The target, a bacterial four-helix bundle protein, has this sequence: MAVVHFYFALPNSTIAQVLGKQVLRSATSVGKHYREACRAKSSADFVSKLEGGLQKLDETGYWLELLQDAEIANADRIKPLAVETNELLSIFVSVVKSVKFPARA

The starting design is an 86-residue minibinder: SSFKEVIEKMAKLLLDQVKKRDESGESVLAQAHLMEYPADPAVMQGVSEELKKEIKKQLEKILEQAKKKGDKEAIEIAERRLKELQ

The predicted pose of the binder on its target:
Amino acid sequence: MAVVHFYFALPNSTIAQVLGKQVLRSATSVGKHYREACRAKSSADFVSKLEGGLQKLDETGYWLELLQDAEIANADRIKPLAVETNELLSIFVSVVKSVKFPARA
Amino acid sequence: SSFKEVIEKMAKLLLDQVKKRDESGESVLAQAHLMEYPADPAVMQGVSEELKKEIKKQLEKILEQAKKKGDKEAIEIAERRLKELQ
Repeated sequence: MAVVHFYFALPNSTIAQVLGKQVLRSATSVGKHYREACRAKSSADFVSKLEGGLQKLDETGYWLELLQDAEIANADRIKPLAVETNELLSIFVSVVKSVKFPARA
Repeated sequence: SSFKEVIEKMAKLLLDQVKKRDESGESVLAQAHLMEYPADPAVMQGVSEELKKEIKKQLEKILEQAKKKGDKEAIEIAERRLKELQ
């Protein structure tokens, strides 16, 4: 979880701490939803949990954009997290779609 | 071909993303962090033996690269995950 190390590197300003806590909360929630999805007992439970992870990935991306736009955090520290967030989002969308809309003749 | 196939597909997609980062020369630390998804214990218990071998092989490759670069955090992550796969 790279986000924990990212959070501890943020400045102590009020804005950095508020936005940084939002990133930390949403990004760690992605991990929780992923673990729950991997342990699901049914396809419906899996989709429900993974969609929760998707929502938190979208939130994480938003908070990272705010941190970058406000020039609070170093772009070199934000960009790897933003790239990872987008990659996981794309994968989770693809997996959810394959469960909801399986390819069938 | 139901829920277990979905887990297998998800793990393969995540592993393929790590391999793309490897091929592009991306940070070995970033690769190590991303590997925590396909190497999750619940995923490893549910995937085929062939995919387990691929995940282990990629972790070993990341560990070798991390040692060459002296990236202590990436070394720790990769070694911990490989130990869990014993």

The site is largely helical. The binder's first helix lies along a hydrophobic surface formed by the target's Y34, F46, L50, I91 and V95. Its second helix approaches the target's N-terminus, and the loop that follows meets the target's R35 and R39. All structures and rankings here are computed predictions of binding, with nothing measured.

The first candidate carries K9E, L14A, R21F and H33M. K9 grazes the target's S98, L14 rests on its Y34 and I91, R21 forms a salt bridge with its E87, and H33 touches its M1 and A2. The candidate ranks far lower, with no reliable pose. Shortening L14 may cost hydrophobic contact, though any of the four could contribute.

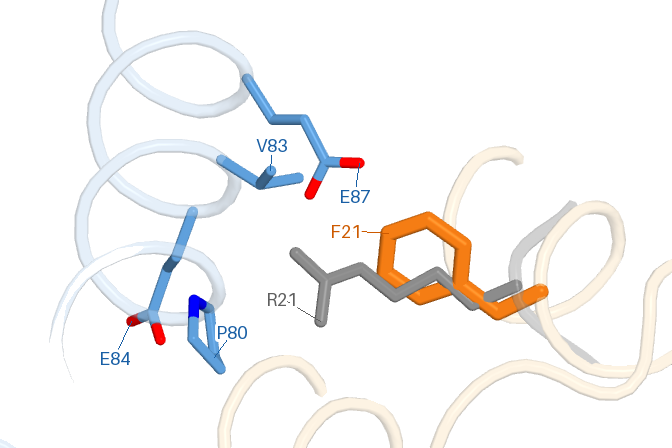
R21F, overlaid on the earlier pose near target V83, E84 and E87, with the old side chain gray, the new one orange and target residues blue. These views use one predicted model apiece and draw its polar contacts as dashes; the text goes by what most predictions agree on, which may be fewer bonds.

Next, H33R replaces the histidine at the target's N-terminus, and L34M a leucine that brushes the target's E87 and L88. The ranking falls steeply, and no dependable complex emerges. Arginine may be too long for its place.

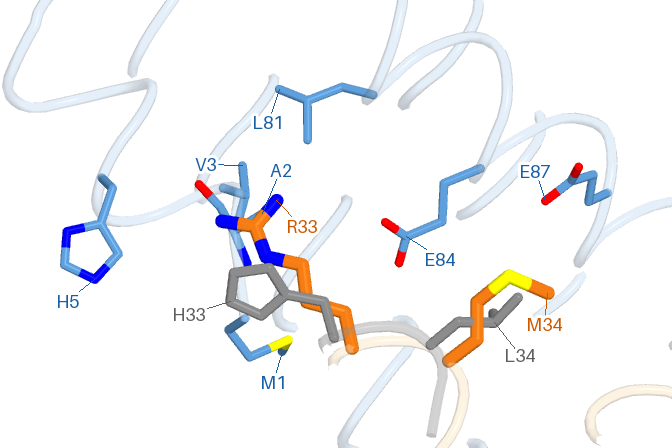
H33R and L34M, overlaid on the earlier pose near target M1, A2, E84 and E87.

F3H changes a ring that rests on the target's A40 and F46, while Q45E changes a residue with no lasting contact. This pair ranks much lower and cannot be placed with confidence. The ring change is the more direct suspect, but it is not isolated.

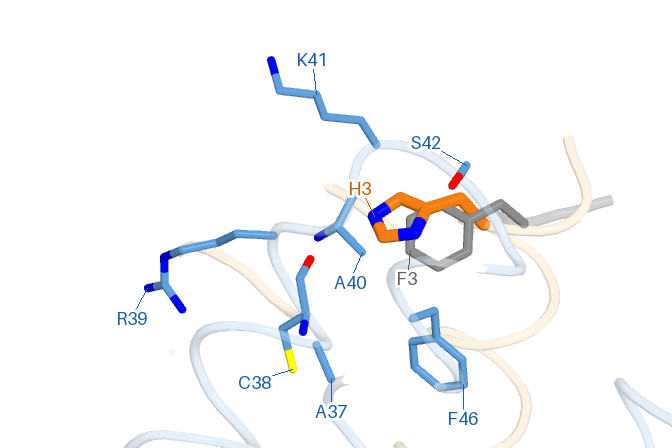
F3H, overlaid on the earlier pose near target A40 and F46.

Another candidate pairs F3H, beside the target's A40 and F46, with L34M, at the fringe of its E87 and L88. It ranks far below the start, leaving no trustworthy pose from which to read a cause.

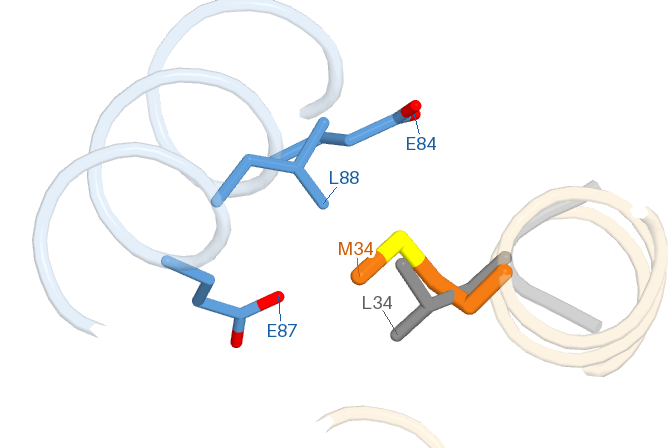
L34M, overlaid on the earlier pose near target E84, E87 and L88.

F3H is then combined with V6A. Both original residues lean on the target's F46, and V6 also reaches its V99. The result ranks higher and becomes the best design so far. H3 hydrogen-bonds to the backbone of the target's A40 and lies along its K41, S42, S43 and F46. A6 keeps only the F46 contact, while the binder's I7 and M10 gain the target's C38 and F92, respectively. Since F3H fared badly in both candidates that kept V6, the smaller alanine probably lets the helix settle where histidine can make its bond.

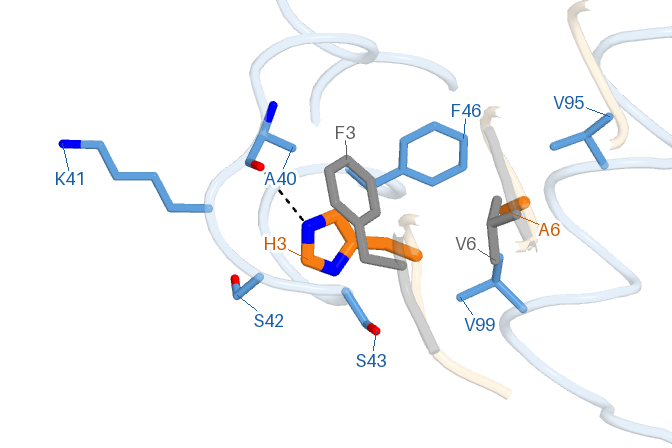
F3H and V6A beside target A40, S43, F46 and V99.

On this new background, H3L replaces the histidine bonded to the target's A40, and H33E the one touching its A2. The ranking is about level, and neither is kept. L3 loses the hydrogen bond but still meets the target's S42 and F46, while E33 gains a bond to the backbone of its A2. Loss and gain may offset each other.

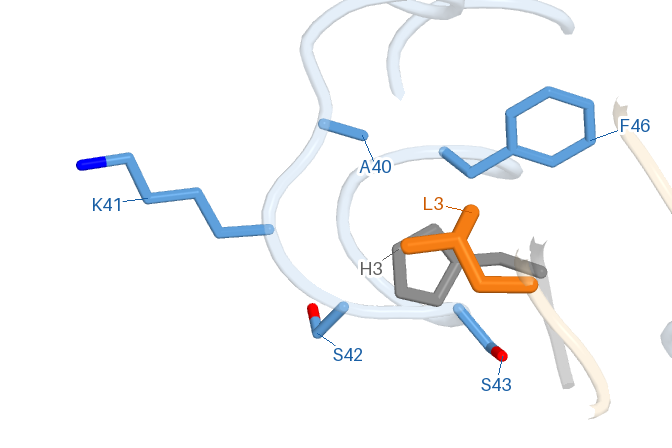
H3L beside target A40, S42 and F46.

H3Y and A6V alter two residues on the target's F46. They come with E36G, which barely reaches its M1, and E73D, at a hydrogen bond to its H5. The candidate ranks far lower, with its placement unresolved. Added bulk near F46 and a helix-loosening glycine are both plausible causes.

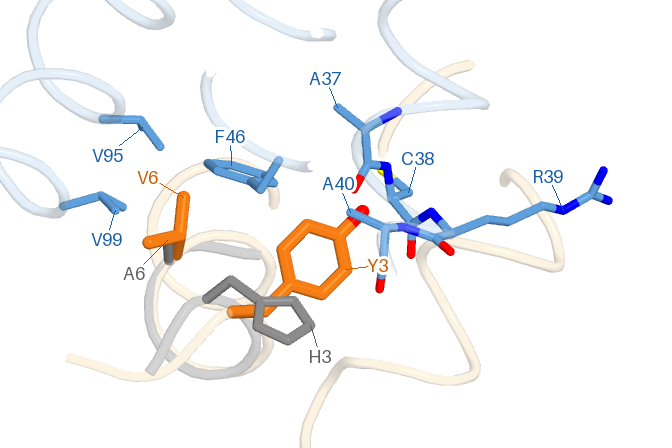
H3Y and A6V, overlaid on the earlier pose near target A40, F46 and V99.

The next set is S2G, Y37L, D40E and E73D. S2 skims the target's S43, Y37 lies against its Y34 and L88, D40 pairs with its R35, and E73 bonds to its H5. A large drop in rank follows, without a credible pose. Leucine may cover the hydrophobic patch less well than tyrosine, and both acid swaps change a side chain's reach.

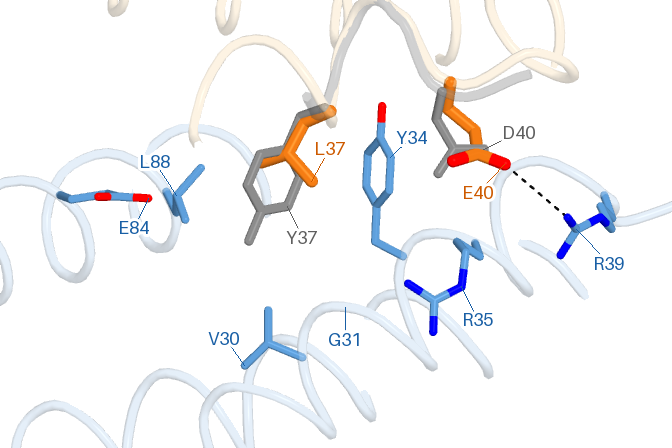
Y37L and D40E near target Y34, R35 and L88.

S2K and A6I change the serine near the target's S43 and the alanine on its F46. Together they rank much lower, and the complex is uncertain. A branched isoleucine could take back the room that alanine freed.

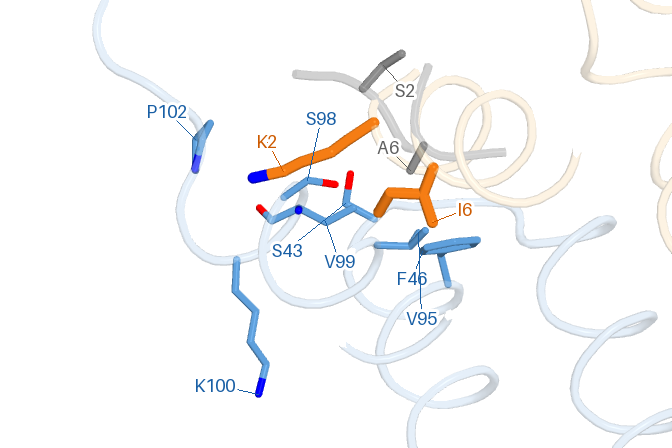
A6I and S2K, overlaid on the earlier pose near target S43, F46 and V99.

L13V shortens a residue on the target's I91, and H33I replaces the ring against its A2. This candidate ranks far lower, and the binder shifts. V13 still meets I91, but I33 now sits against the target's V30 and Y34. The binder's M10 loses the target's F46, and its L14 loses I91. Isoleucine may favor a different hydrophobic surface at the expense of the first helix's fit.

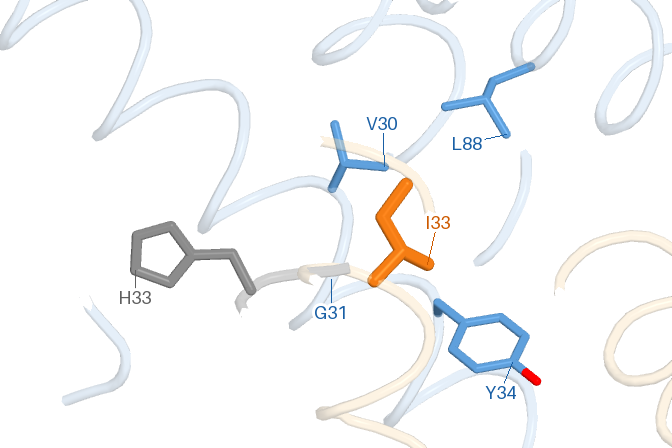
H33I near target V30 and Y34, with the old binder overlaid on the new pose.

M10F changes the methionine nestled among the target's Y34, F46, L50, F92 and V95, and E36K reverses a charge at the edge of its M1. The ranking drops sharply, with no convincing pose. A rigid ring may not fit a hollow that flexible methionine can follow, although the lysine could also matter.

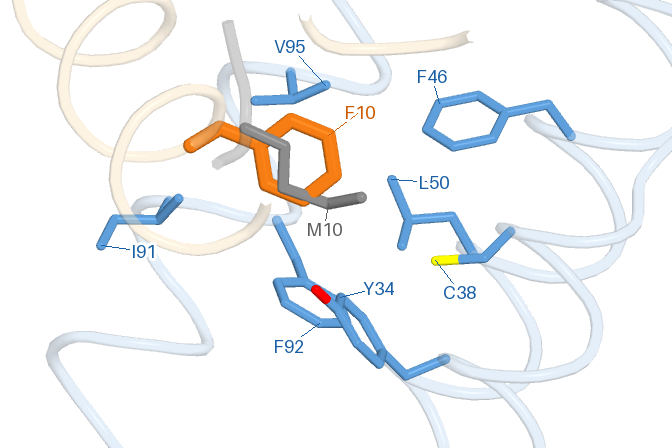
M10F among target Y34, F46, L50, F92 and V95.

P38L replaces a proline that just reaches the target's Y34, and R81W an arginine close to its like-charged R35. The rank is essentially unchanged, and both are set aside. L38 remains marginal and W81 finds no steady partner, suggesting that these positions contribute little.

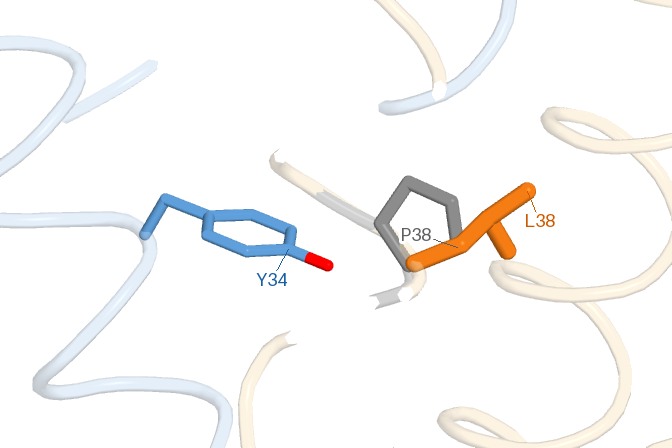
P38L near target Y34.

Y37Q changes the tyrosine on the target's Y34 and L88, while A42W changes an alanine against its R39. The pair ranks far lower and yields no reliable complex. Glutamine gives up an aromatic surface, and tryptophan may be too large for the alanine's place.

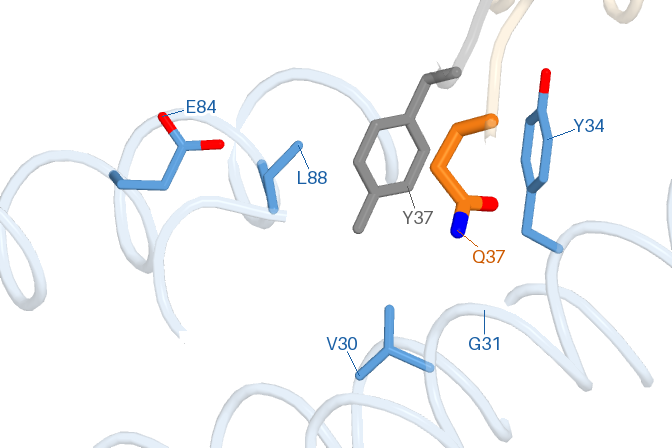
Y37Q near target Y34 and L88.

A6E acts beside the target's F46, and E73I at the hydrogen bond to its H5. This candidate ranks lower. E6 reaches the target's F46 and V99, putting a charge on a hydrophobic surface, while I73 loses the bond and hardly meets H5. Either could explain the decline.

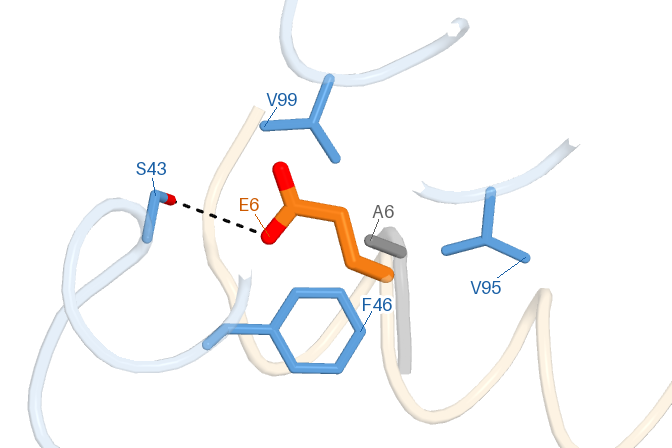
A6E beside target F46, V95 and V99.

I7V, L13K, R21Y and L29R come together. I7 touches the target's C38 and F46, L13 its I91 and R21 its E87, while L29 has no steady partner. The combination ranks higher and is carried forward. V7 and K13 keep their predecessors' contacts, the lysine presumably through its hydrocarbon stem. Y21 gives up the salt bridge, R29 makes no steady contact, and the binder's S2 gains a hydrogen bond to the target's S43. These contacts do not clearly explain the gain, but the salt bridge appears dispensable.

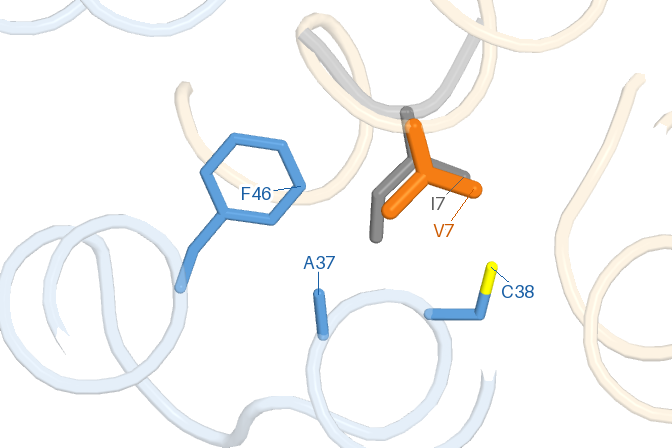
I7V beside target A37, C38 and F46.

L34M is now paired with Y37F. L34 brushes the target's E84 and L88, and Y37 rests on its Y34 and L88. The candidate ranks far below the best design so far. Yet F37 keeps those contacts and its backbone hydrogen bond, and M34 packs more fully, although the binder's S2 loses its bond. The contacts offer little explanation for so large a fall.

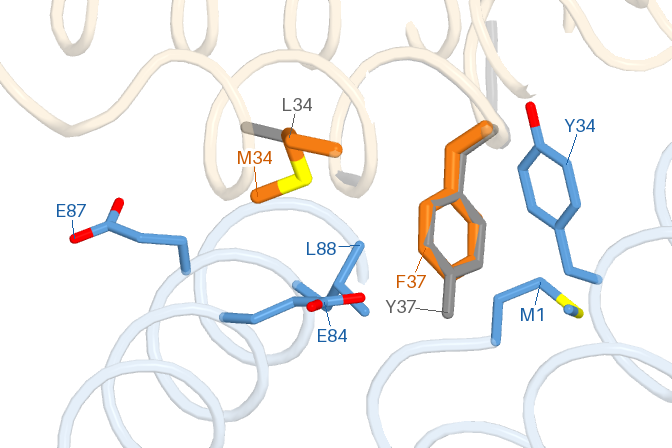
Y37F and L34M near target Y34, E84 and L88.

H33S replaces a histidine now bonded to the backbone of the target's A2, and R80K changes a residue without steady contact. The pair ranks higher and becomes the best design so far. S33 keeps that bond, adds one to the target's E84, and pairs backbone to backbone with its M1. The binder's L34 also settles against the target's E84 and L88. A small polar side chain probably allows a closer approach, though K80, still without a partner, cannot be discounted.

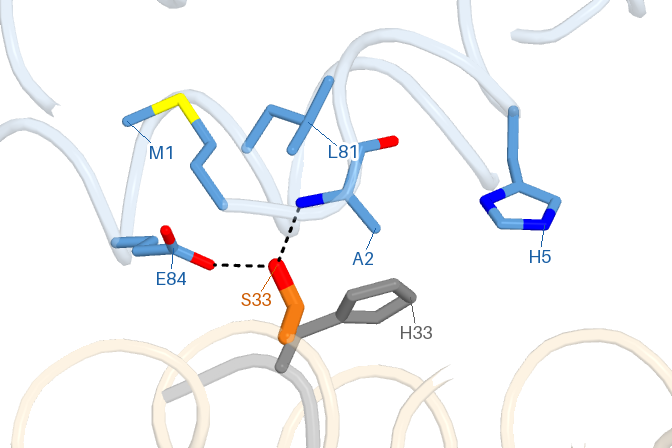
H33S beside target M1, A2 and E84.

Q17D shortens a residue lying on the target's E87, and S33V replaces the serine bonded to its M1, A2 and E84. The ranking is much lower, with no settled pose. Aspartate may be repelled by E87, and valine has no hydroxyl to offer.

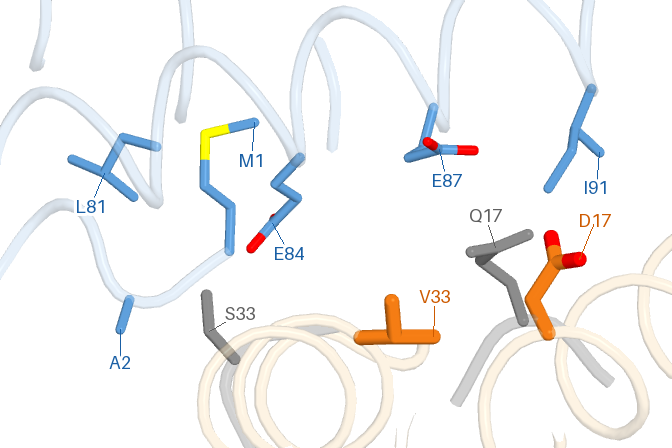
S33V and Q17D, overlaid on the earlier pose near target M1, A2, E84 and E87.

K13E, E36A, D40W and E73K alter four charged residues. K13 lies on the target's I91, E36 bonds to the backbone of its M1, and D40 and E73 form salt bridges with its R35 and R77, respectively. The candidate ranks far lower and has no dependable pose. Removing three acidic partners at once is a likely cause.

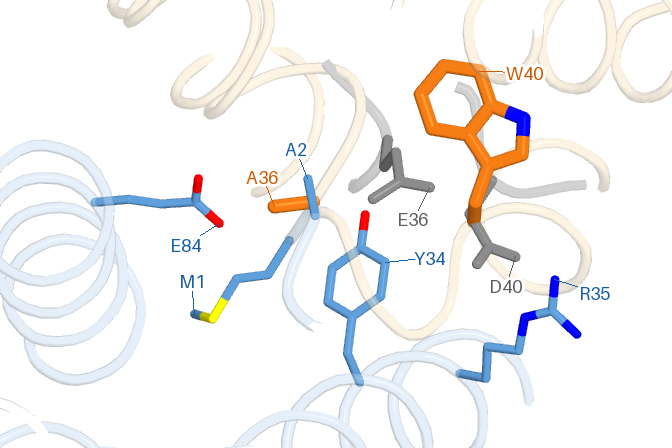
E36A and D40W, overlaid on the earlier pose near target M1, Y34 and R35.

The best design overall carries F3H, V6A, I7V, L13K, R21Y, L29R, H33S and R80K. It ranks far higher than the start, with a confidently predicted interface: SSHKEAVEKMAKKLLDQVKKYDESGESVRAQASLMEYPADPAVMQGVSEELKKEIKKQLEKILEQAKKKGDKEAIEIAEKRLKELQ

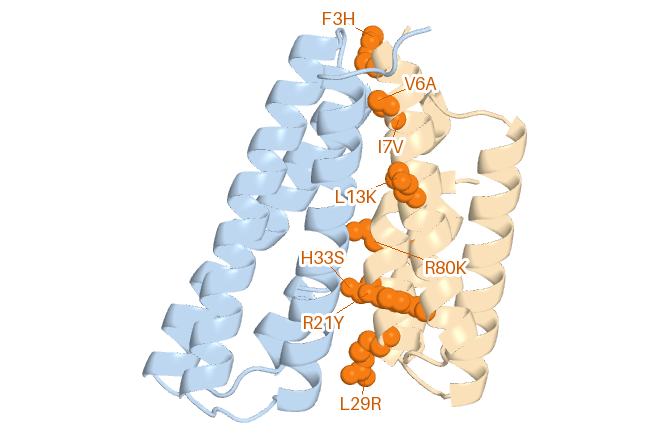
The final complex, with the target pale blue, the binder pale orange and side chains that differ from the start as orange spheres.

The predictions favor a binder whose first helix fits closely over the target's hydrophobic surface. That means flexible M10 in the hollow by the target's Y34, F46 and F92, L14 against its Y34 and I91, and compact A6 and V7 on its F46. With alanine at position 6, H3 can bond to the target's A40 backbone. On the second helix, they favor a small hydrogen-bonding residue at 33, with L34 and Y37 covering the target's L88. Acidic binder residues at 36, 40 and 73 complement the target's N-terminus, R35 and R77.

The predictions weigh against larger side chains at binder position 6 alongside H3, hydrophobic ones or arginine at 33, methionine at 34, replacing Y37, and an acid at 17 facing the target's E87. Every candidate carries several substitutions, so these preferences are inferences from combinations, firmest where the same pattern recurs.